# Reading an Interface: A Small Helical Binder on a Bacterial Ig-like Domain

## The starting complex

The target is a bacterial Ig-like domain-containing protein from an Elusimicrobiota bacterium, and the binder is a 77-residue helical miniprotein.

Target sequence: MPKILEREQFNATQLSVDYPQQGERVISPQYTLRLSAPEGAKNVEVSIDQGDWRCCRQADGHWWYDWSGYDNGEHEIVARIETQEGGKISSEPHEFFVQL

Starting binder sequence: SDKDIEELVEFFVKLIKENKDNPGEVAEAIAEKLLEFGKRSPEVFFEIRNLLQHRLEDDEEAAKRFREILEKVYAAQ

Everything below is computed, not measured: the structures are models, and each verdict is a model's estimate of how well the two partners fit.

In the starting model, the binder lays helices 3 and 4 across the target's strands and neighboring loops. At one end of helix 3, binder Glu43 forms a salt bridge with target Arg57 and packs on Ala59 and Trp64, although target Asp60, another acid, is close by. Binder Phe46 covers target Thr32 and Trp64, and binder Glu47 pairs with target Arg34. Further along, binder Asn50 and Leu51 meet target Tyr19, and Asn50 also reaches Tyr31 and Thr32. Binder Gln53, His54 and Glu57 line the target loop from Gln21 to Ile27. Helix 4 adds Phe66 and Arg67 at target Ile27, and Tyr74 at Pro29 and Gln30.

In each round, a variant of the running best is compared with it, and replaces it only if it is predicted to bind better.

## Helix 3 and the far end of helix 4

Does the p.His54Tyr variant enhance binding of the binder to the target? Binder His54 hydrogen-bonds to target Gln21, packs on Gln21 and Glu24, and uses its own backbone to hydrogen-bond to Glu24. No, the mutation is predicted to reduce binding, and the running best stays. The model cannot settle on a trustworthy placement for the variant, so there are no new contacts to read. Tyrosine is bulkier than histidine, and crowding is a possible reason.

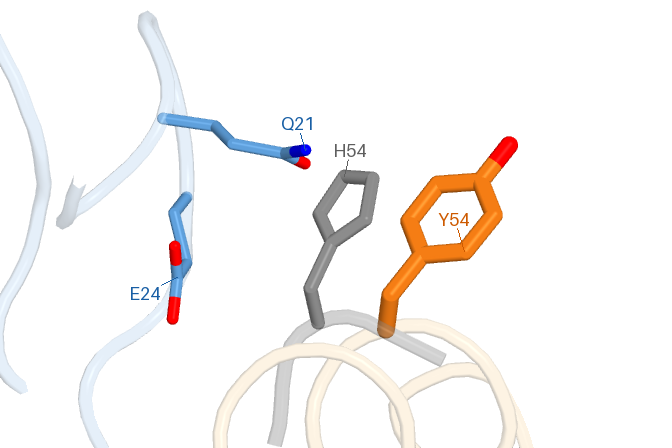
Close-up of p.His54Tyr, with the old side chain in gray, the new one in orange, and target residues Gln21 and Glu24 in blue. Only one of the repeated predictions is pictured each time, with dashes for its possible hydrogen bonds; only those that persist from model to model count as bonds in the text.

Does p.Phe46Tyr disrupt the binder's association with the target? Binder Phe46 packs on target Thr32 and Trp64, and the mutation adds a hydroxyl to its ring. Yes, association is predicted to be disrupted, and the running best is unchanged. Again the modelled complex is too uncertain to yield contacts, and nothing in the old ones explains the loss.

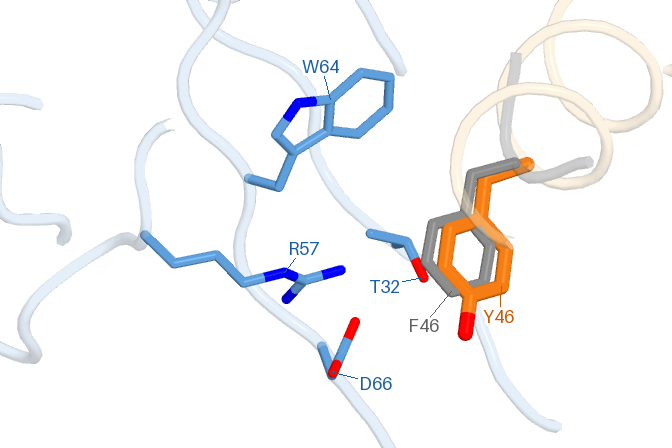
Close-up of p.Phe46Tyr with target residues Thr32, Arg57, Trp64 and Asp66.

Is binding to the target enhanced by the p.Tyr74Phe variant? Here a hydroxyl is removed, from a binder residue near the end of helix 4 that packs on target Pro29 and Gln30. No, binding is predicted to be diminished, so Tyr74 stays. The variant has no reliable modelled position, and the old contacts do not say why so small a change should matter.

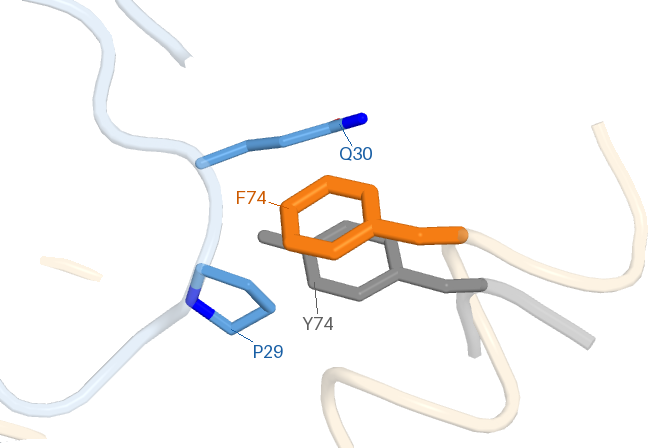
Close-up of p.Tyr74Phe with target residues Pro29 and Gln30.

## The loop before helix 3, and the start of helix 4

What does p.Ser41Leu do to the strength of the complex? Binder Ser41 sits in the loop leading into helix 3 and only grazes target Asp60. The mutation is predicted to weaken the complex, and the serine is kept. No dependable pose emerges. A greasy leucine has little to gain beside a charged aspartate, which may be part of the reason.

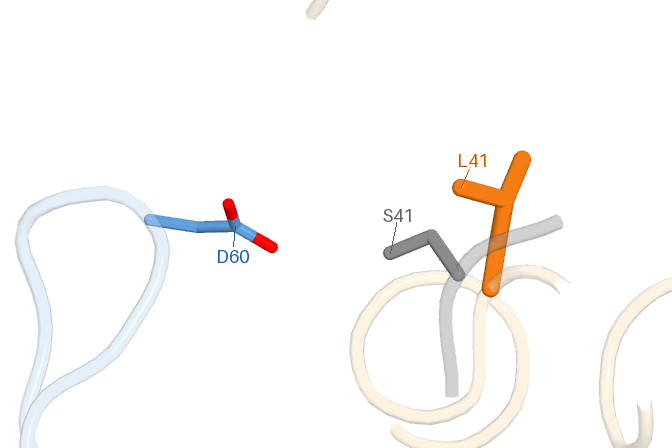
Close-up of p.Ser41Leu with target residue Asp60.

Does the p.Glu60Asp/p.Phe66Gly variant enhance binding? Binder Glu60 has no lasting contact with the target, while binder Phe66 packs on target Ile27. No, the pair is predicted to reduce binding, and the running best stands. The model gives no firm placement. Glycine has no side chain to cover Ile27, a plausible cause, but the two mutations were not tried apart.

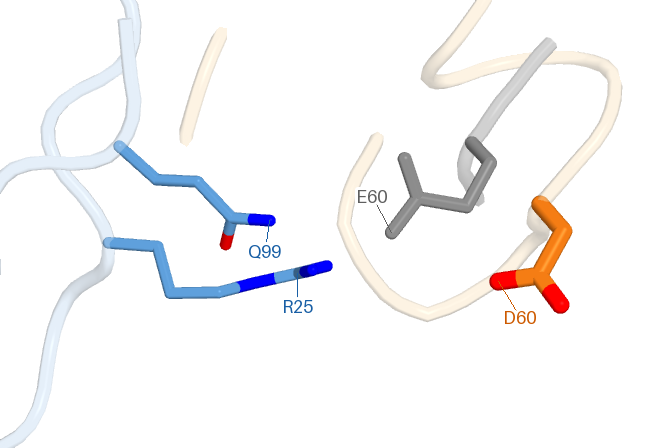
Close-up of p.Glu60Asp with target residues Arg25 and Gln99.

## The acidic end of helix 3

Does p.Glu43Asp disrupt the binder's association with the target? Binder Glu43 holds the salt bridge to target Arg57, packs on Ala59 and Trp64, and lies near the like-charged Asp60. Yes, association is predicted to be disrupted, and Glu43 stays. The new contacts cannot be read with confidence. Aspartate keeps the charge on a shorter side chain, so it may reach Arg57 less well.

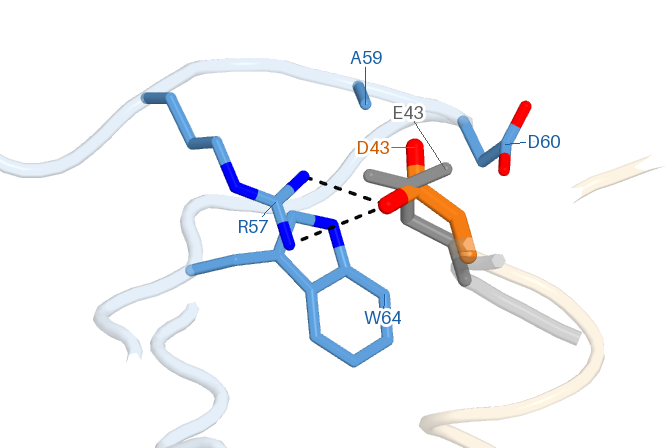
Close-up of p.Glu43Asp with target residues Arg57, Ala59, Asp60 and Trp64.

Is binding enhanced by the p.Glu43Ile/p.Arg49Leu variant? It replaces the same glutamate, along with binder Arg49, which packs on target Tyr31 and hydrogen-bonds to Thr32. No, binding is predicted to be diminished, and neither mutation is carried forward. With no confident model, the likely reading is that two greasy side chains cannot replace the salt bridge and the hydrogen bond. How much each contributes is unknown.

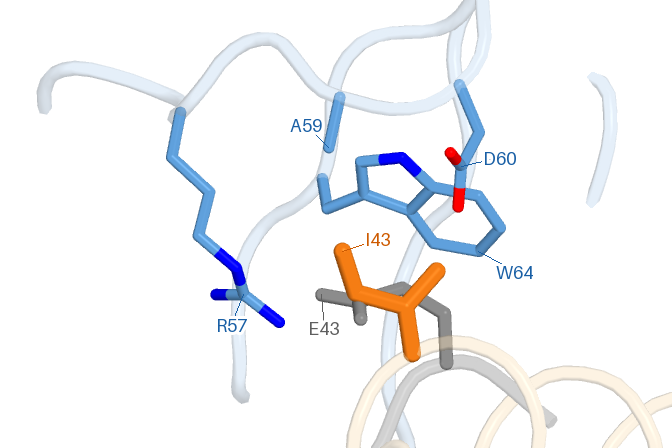
Close-up of p.Glu43Ile with target residues Arg57, Ala59, Asp60 and Trp64.

## The middle of helix 3, facing the target loop

What does p.Gln53Asn do to the strength of the complex? Binder Gln53 hydrogen-bonds to target Glu24 and to the backbone of Arg25 and Ile27, and packs on Val26, Ile27 and Tyr31. The mutation is predicted to strengthen the complex by a large margin, and Asn53 enters the running best. Asn53 keeps those hydrogen bonds, adds one to the backbone of target Ser28, and still packs on Val26 and Tyr31, though no longer on Ile27. Elsewhere, binder Glu43 now also packs on Asp60. Asparagine carries the same amide on a shorter side chain, which probably suits this close-set loop, though the contacts alone hardly account for so large a gain.

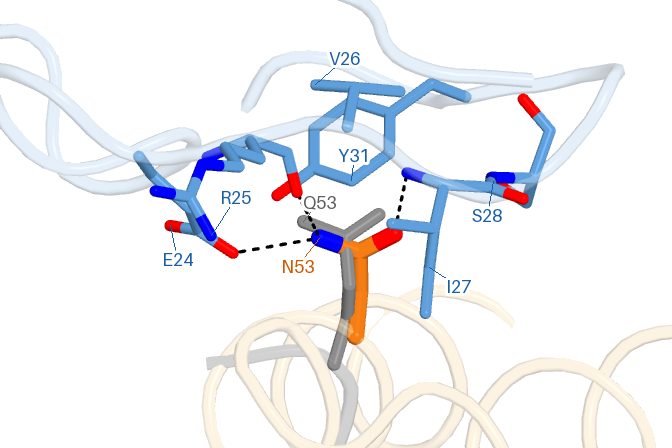
Close-up of p.Gln53Asn with target residues Glu24, Arg25, Val26, Ile27, Ser28 and Tyr31.

Does the p.Glu43Trp/p.His54Leu variant enhance binding? Binder Glu43 makes its salt bridge to target Arg57 and packs on Ala59, Asp60 and Trp64. Binder His54 packs on Gln21 and Glu24, with its backbone hydrogen-bonded to Glu24. No, binding is predicted to be essentially unaltered, so the running best remains. Trp43 loses the salt bridge but packs on Arg57, Ala59, Asp60 and Trp64, while Leu54 keeps all the contacts of His54. Binder Ala63 also comes to pack on target Ile27. Broad aromatic packing may offset the lost charge pair, but the two mutations cannot be judged separately.

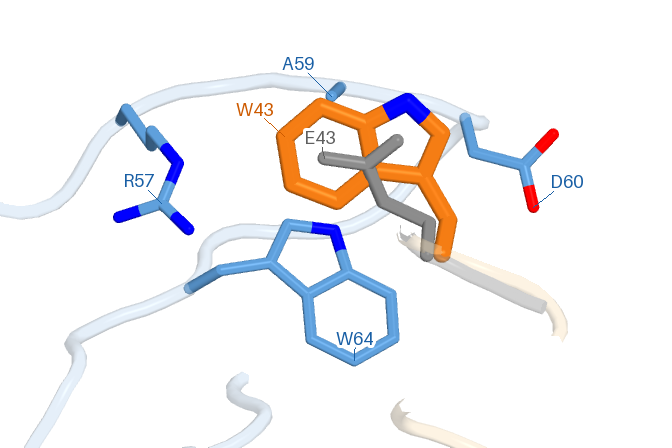
Close-up of p.Glu43Trp with target residues Arg57, Ala59, Asp60 and Trp64.

## The end of helix 4 and the aromatic on helix 3

Does p.Tyr74Phe disrupt the binder's association with the target, now that Asn53 is in place? In this background, binder Tyr74 packs on target Gln30 alone. No, association is predicted to be promoted, and Phe74 joins the running best. Oddly, Phe74 shows no steady contact with the target in this model, so the contacts do not explain the gain. The same mutation was predicted to hurt the starting design, a reminder that a verdict belongs to its background.

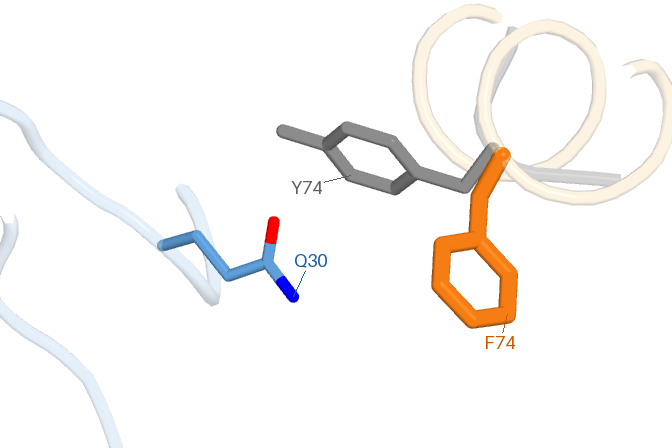
Close-up of p.Tyr74Phe with target residue Gln30.

Is binding enhanced by the p.Phe46Tyr variant in the current background? Binder Phe46 still packs on target Thr32 and Trp64. No, binding is predicted to be essentially unaltered, and the phenylalanine is kept. Tyr46 packs on the same two residues, as might be expected when the aromatic ring is retained.

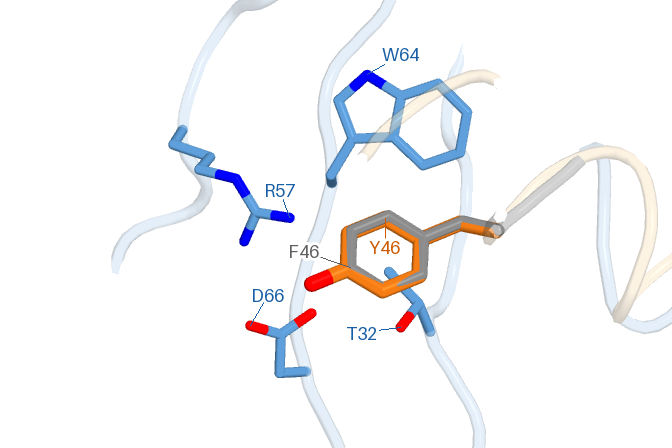
Close-up of p.Phe46Tyr with target residues Thr32, Arg57, Trp64 and Asp66.

## Polar side chains along helix 3

What does p.Arg49Gln/p.Glu57Gln do to the strength of the complex? Binder Arg49 hydrogen-bonds to target Thr32. Binder Glu57 packs on Glu24, a residue of like charge, and its side chain hydrogen-bonds to the backbone of Arg25. The pair is predicted to strengthen the complex, and both glutamines enter the running best. Gln49 now hydrogen-bonds to target Ser28 and to the backbone of Gln30, and Gln57 keeps the bond to the backbone of Arg25, while binder Asn53 gives up its bond to the backbone of Ser28. Removing the negative charge beside Glu24 probably helps, but the share of each mutation is unresolved.

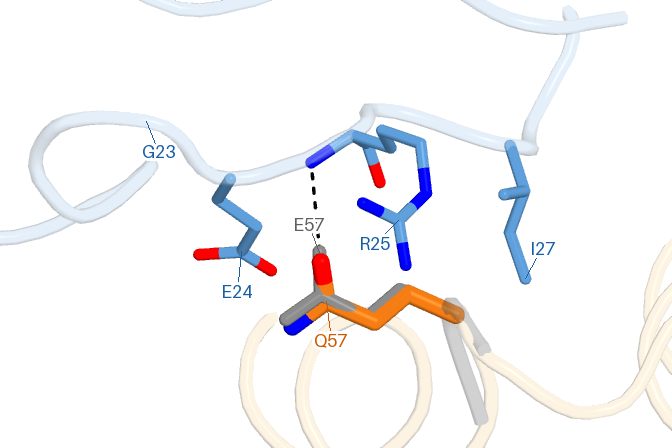
Close-up of p.Glu57Gln with target residues Gly23, Glu24, Arg25 and Ile27.

## The aromatic on helix 4

Does the p.Phe66His variant enhance binding? Binder Phe66 packs on target Ile27. No, it is predicted to reduce binding, and Phe66 remains. His66 still packs on Ile27, but binder Gln49 loses its hydrogen bond to target Ser28, and binder Arg67 no longer packs on Leu100. Histidine's smaller, more polar ring is probably a poorer partner for a greasy isoleucine.

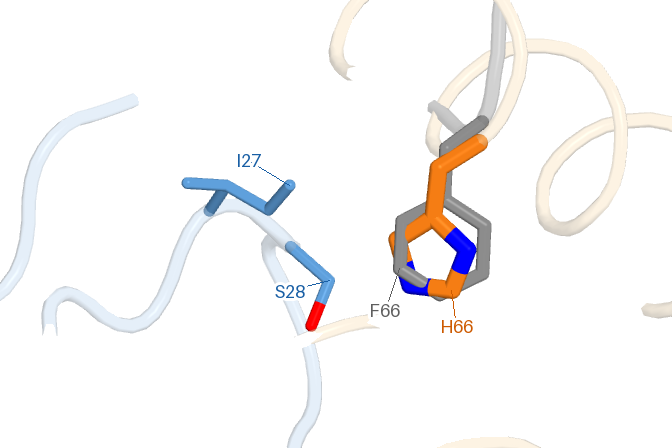
Close-up of p.Phe66His with target residues Ile27 and Ser28.

Does p.Phe66Tyr disrupt the binder's association with the target? The residue replaced is again the phenylalanine on target Ile27. No, association is predicted to be unaffected, and the running best is retained. Tyr66 also packs on Ile27, and its full-sized ring may be what preserves the fit. Yet three contacts vanish elsewhere: binder Glu43's salt bridge with Arg57, Asn50's hydrogen bond to the backbone of Thr32, and His54's packing on Gln21.

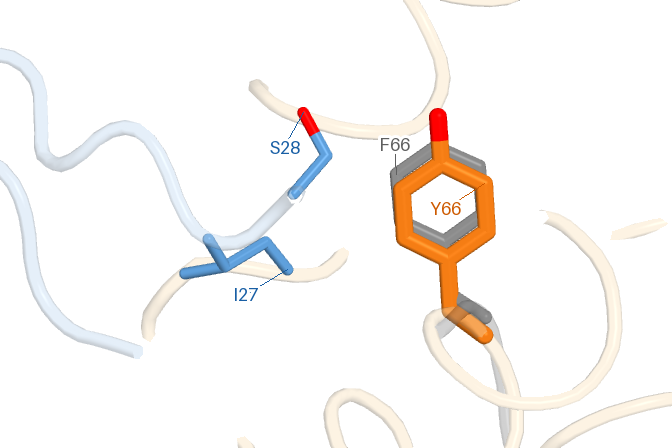
Close-up of p.Phe66Tyr with target residues Ile27 and Ser28.

## The center of helix 3 and its neighbors

Is binding enhanced by the p.Asn50Glu/p.Glu60Ala variant? Binder Asn50 packs on target Tyr19 and Tyr31 and hydrogen-bonds to the backbone of Thr32, while binder Glu60 just brushes Gln99. No, binding is predicted to be greatly diminished, and neither mutation is kept. The model loses any confident placement. A negative charge where a neutral amide sat between tyrosines is the likelier culprit, given how little Glu60 touches, but the pair was tried only together.

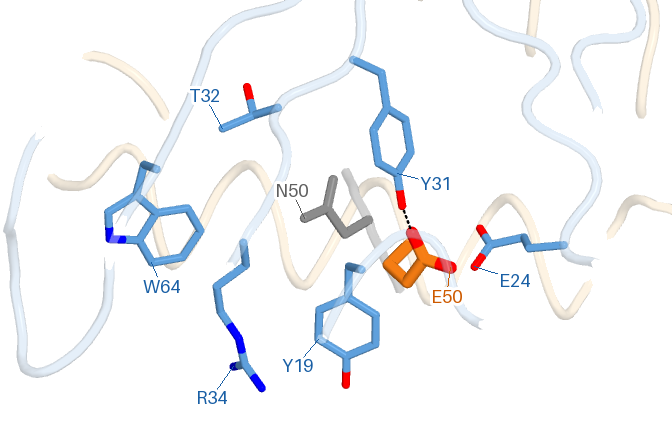
Close-up of p.Asn50Glu with target residues Tyr19, Glu24, Tyr31, Thr32, Arg34 and Trp64.

What does p.Gln49Met/p.Gln57Val do to the strength of the complex? Binder Gln49 hydrogen-bonds to target Ser28 and to the backbone of Gln30, and Gln57 to the backbone of Arg25. The pair is predicted to weaken the complex, so both glutamines stay. Met49 finds no steady partner. Val57 packs on Arg25 and Ile27, and only its backbone hydrogen-bonds to Arg25. Binder Asn53 stops packing on Val26, and Arg67 loses both its bond to the backbone of Ile27 and its packing on Leu100. Neither new side chain can hydrogen-bond as an amide does, which probably contributes.

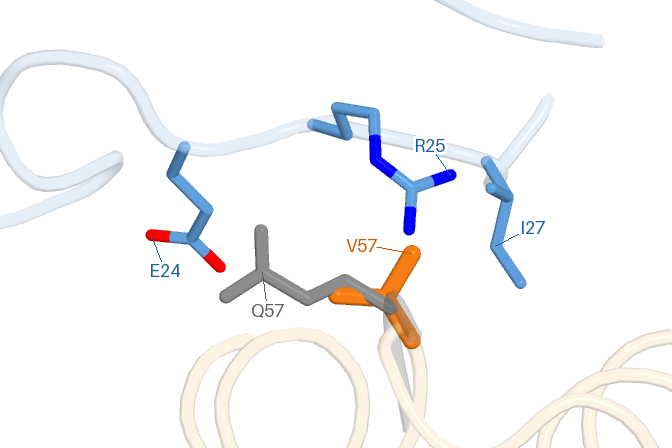
Close-up of p.Gln57Val with target residues Glu24, Arg25 and Ile27.

## Arg67 on helix 4, and the salt bridge at Arg57

Does the p.Arg67Tyr variant enhance binding? Binder Arg67 hydrogen-bonds to the backbone of target Ile27 and Gln99 and packs on Leu100. No, binding is predicted to be unaltered, and the arginine stays. Tyr67 packs on Ser28, Pro29 and Leu100, and binder Leu70 now packs on Pro29. The added packing seems to pay for the lost hydrogen bonds.

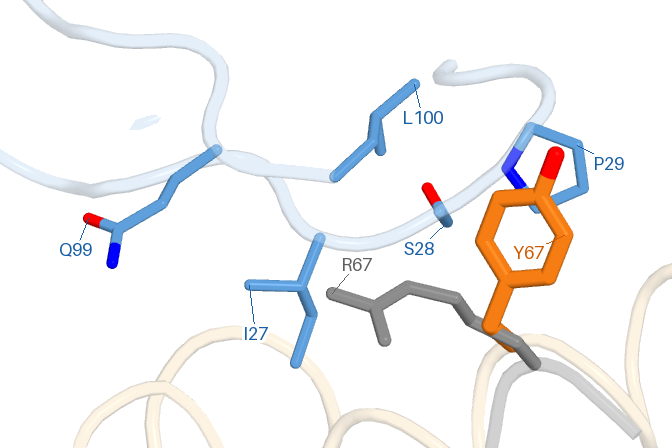
Close-up of p.Arg67Tyr with target residues Ile27, Ser28, Pro29, Gln99 and Leu100.

Does p.Glu43Lys/p.Arg67Leu disrupt the binder's association with the target? Binder Glu43 has its salt bridge to target Arg57 and its packing on Ala59, Asp60 and Trp64; binder Arg67 has the contacts just described. Yes, association is predicted to be severely disrupted, and the running best holds. Lys43 packs only on Asp60 and Trp64, Leu67 only on Ser28, and binder Gln49 loses its hydrogen bond to Ser28. A positive charge facing Arg57 is probably unfavorable, though the blame cannot be divided between the two mutations.

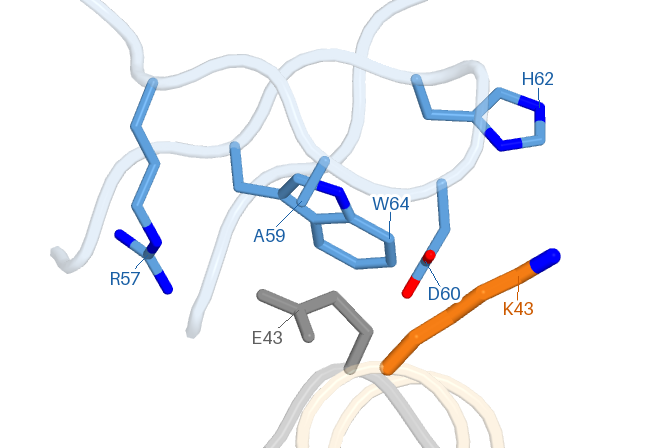
Close-up of p.Glu43Lys with target residues Arg57, Ala59, Asp60, His62 and Trp64.

## The final complex

The overall best is the running best after p.Arg49Gln/p.Glu57Gln. Relative to the start it carries p.Arg49Gln/p.Gln53Asn/p.Glu57Gln/p.Tyr74Phe, and it is predicted to bind far better. Its modelled interface is confident, and includes a salt bridge between binder Asp58 and target Arg25, as well as Phe74 packing on target Gln30.

Final binder sequence: SDKDIEELVEFFVKLIKENKDNPGEVAEAIAEKLLEFGKRSPEVFFEIQNLLNHRLQDDEEAAKRFREILEKVFAAQ

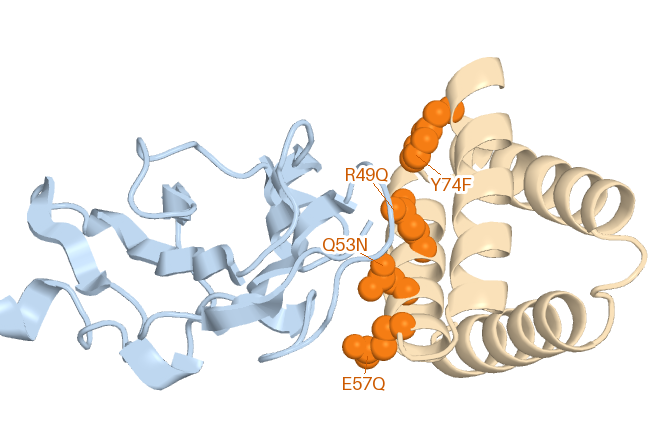
The whole final complex, with the target in pale blue, the binder in pale orange, and the side chains that differ from the start as orange spheres.

## What this target wants from a binder

The predictions favor a helix 3 that is acidic at one end and neutral and polar along the target loop. At position 43, glutamate suits target Arg57. Aspartate is predicted to be worse, as are isoleucine and lysine in paired mutations, while tryptophan, also paired, roughly holds its own. Position 46 wants an aromatic: phenylalanine is the safe choice, and tyrosine matches it only in the later background.

Asparagine at 53 is the clearest single gain, reading the loop backbone through a short amide. Asparagine at 50 looks worth keeping, since glutamate there coincides with a severe predicted loss, though in a pair. Glutamines at 49 and 57 are favored together, over both the original charged residues and a greasy pair. Position 54 tolerates leucine alongside Trp43, but tyrosine was predicted to hurt the starting design.

On helix 4, position 66 wants a full-sized aromatic on target Ile27; tyrosine will do, and histidine is predicted to be worse. Position 67 accepts arginine or tyrosine, with leucine doubtful. Phenylalanine at 74 is favored only once Asn53 is present. Binder Glu47 and Leu51 keep their contacts with target Arg34 and Tyr19 from start to finish but were never varied, so their importance is untested.

What to avoid, on these predictions, is placing a positive charge opposite Arg57, crowding acids near Glu24, or trading hydrogen-bonding amides along the loop for greasy side chains.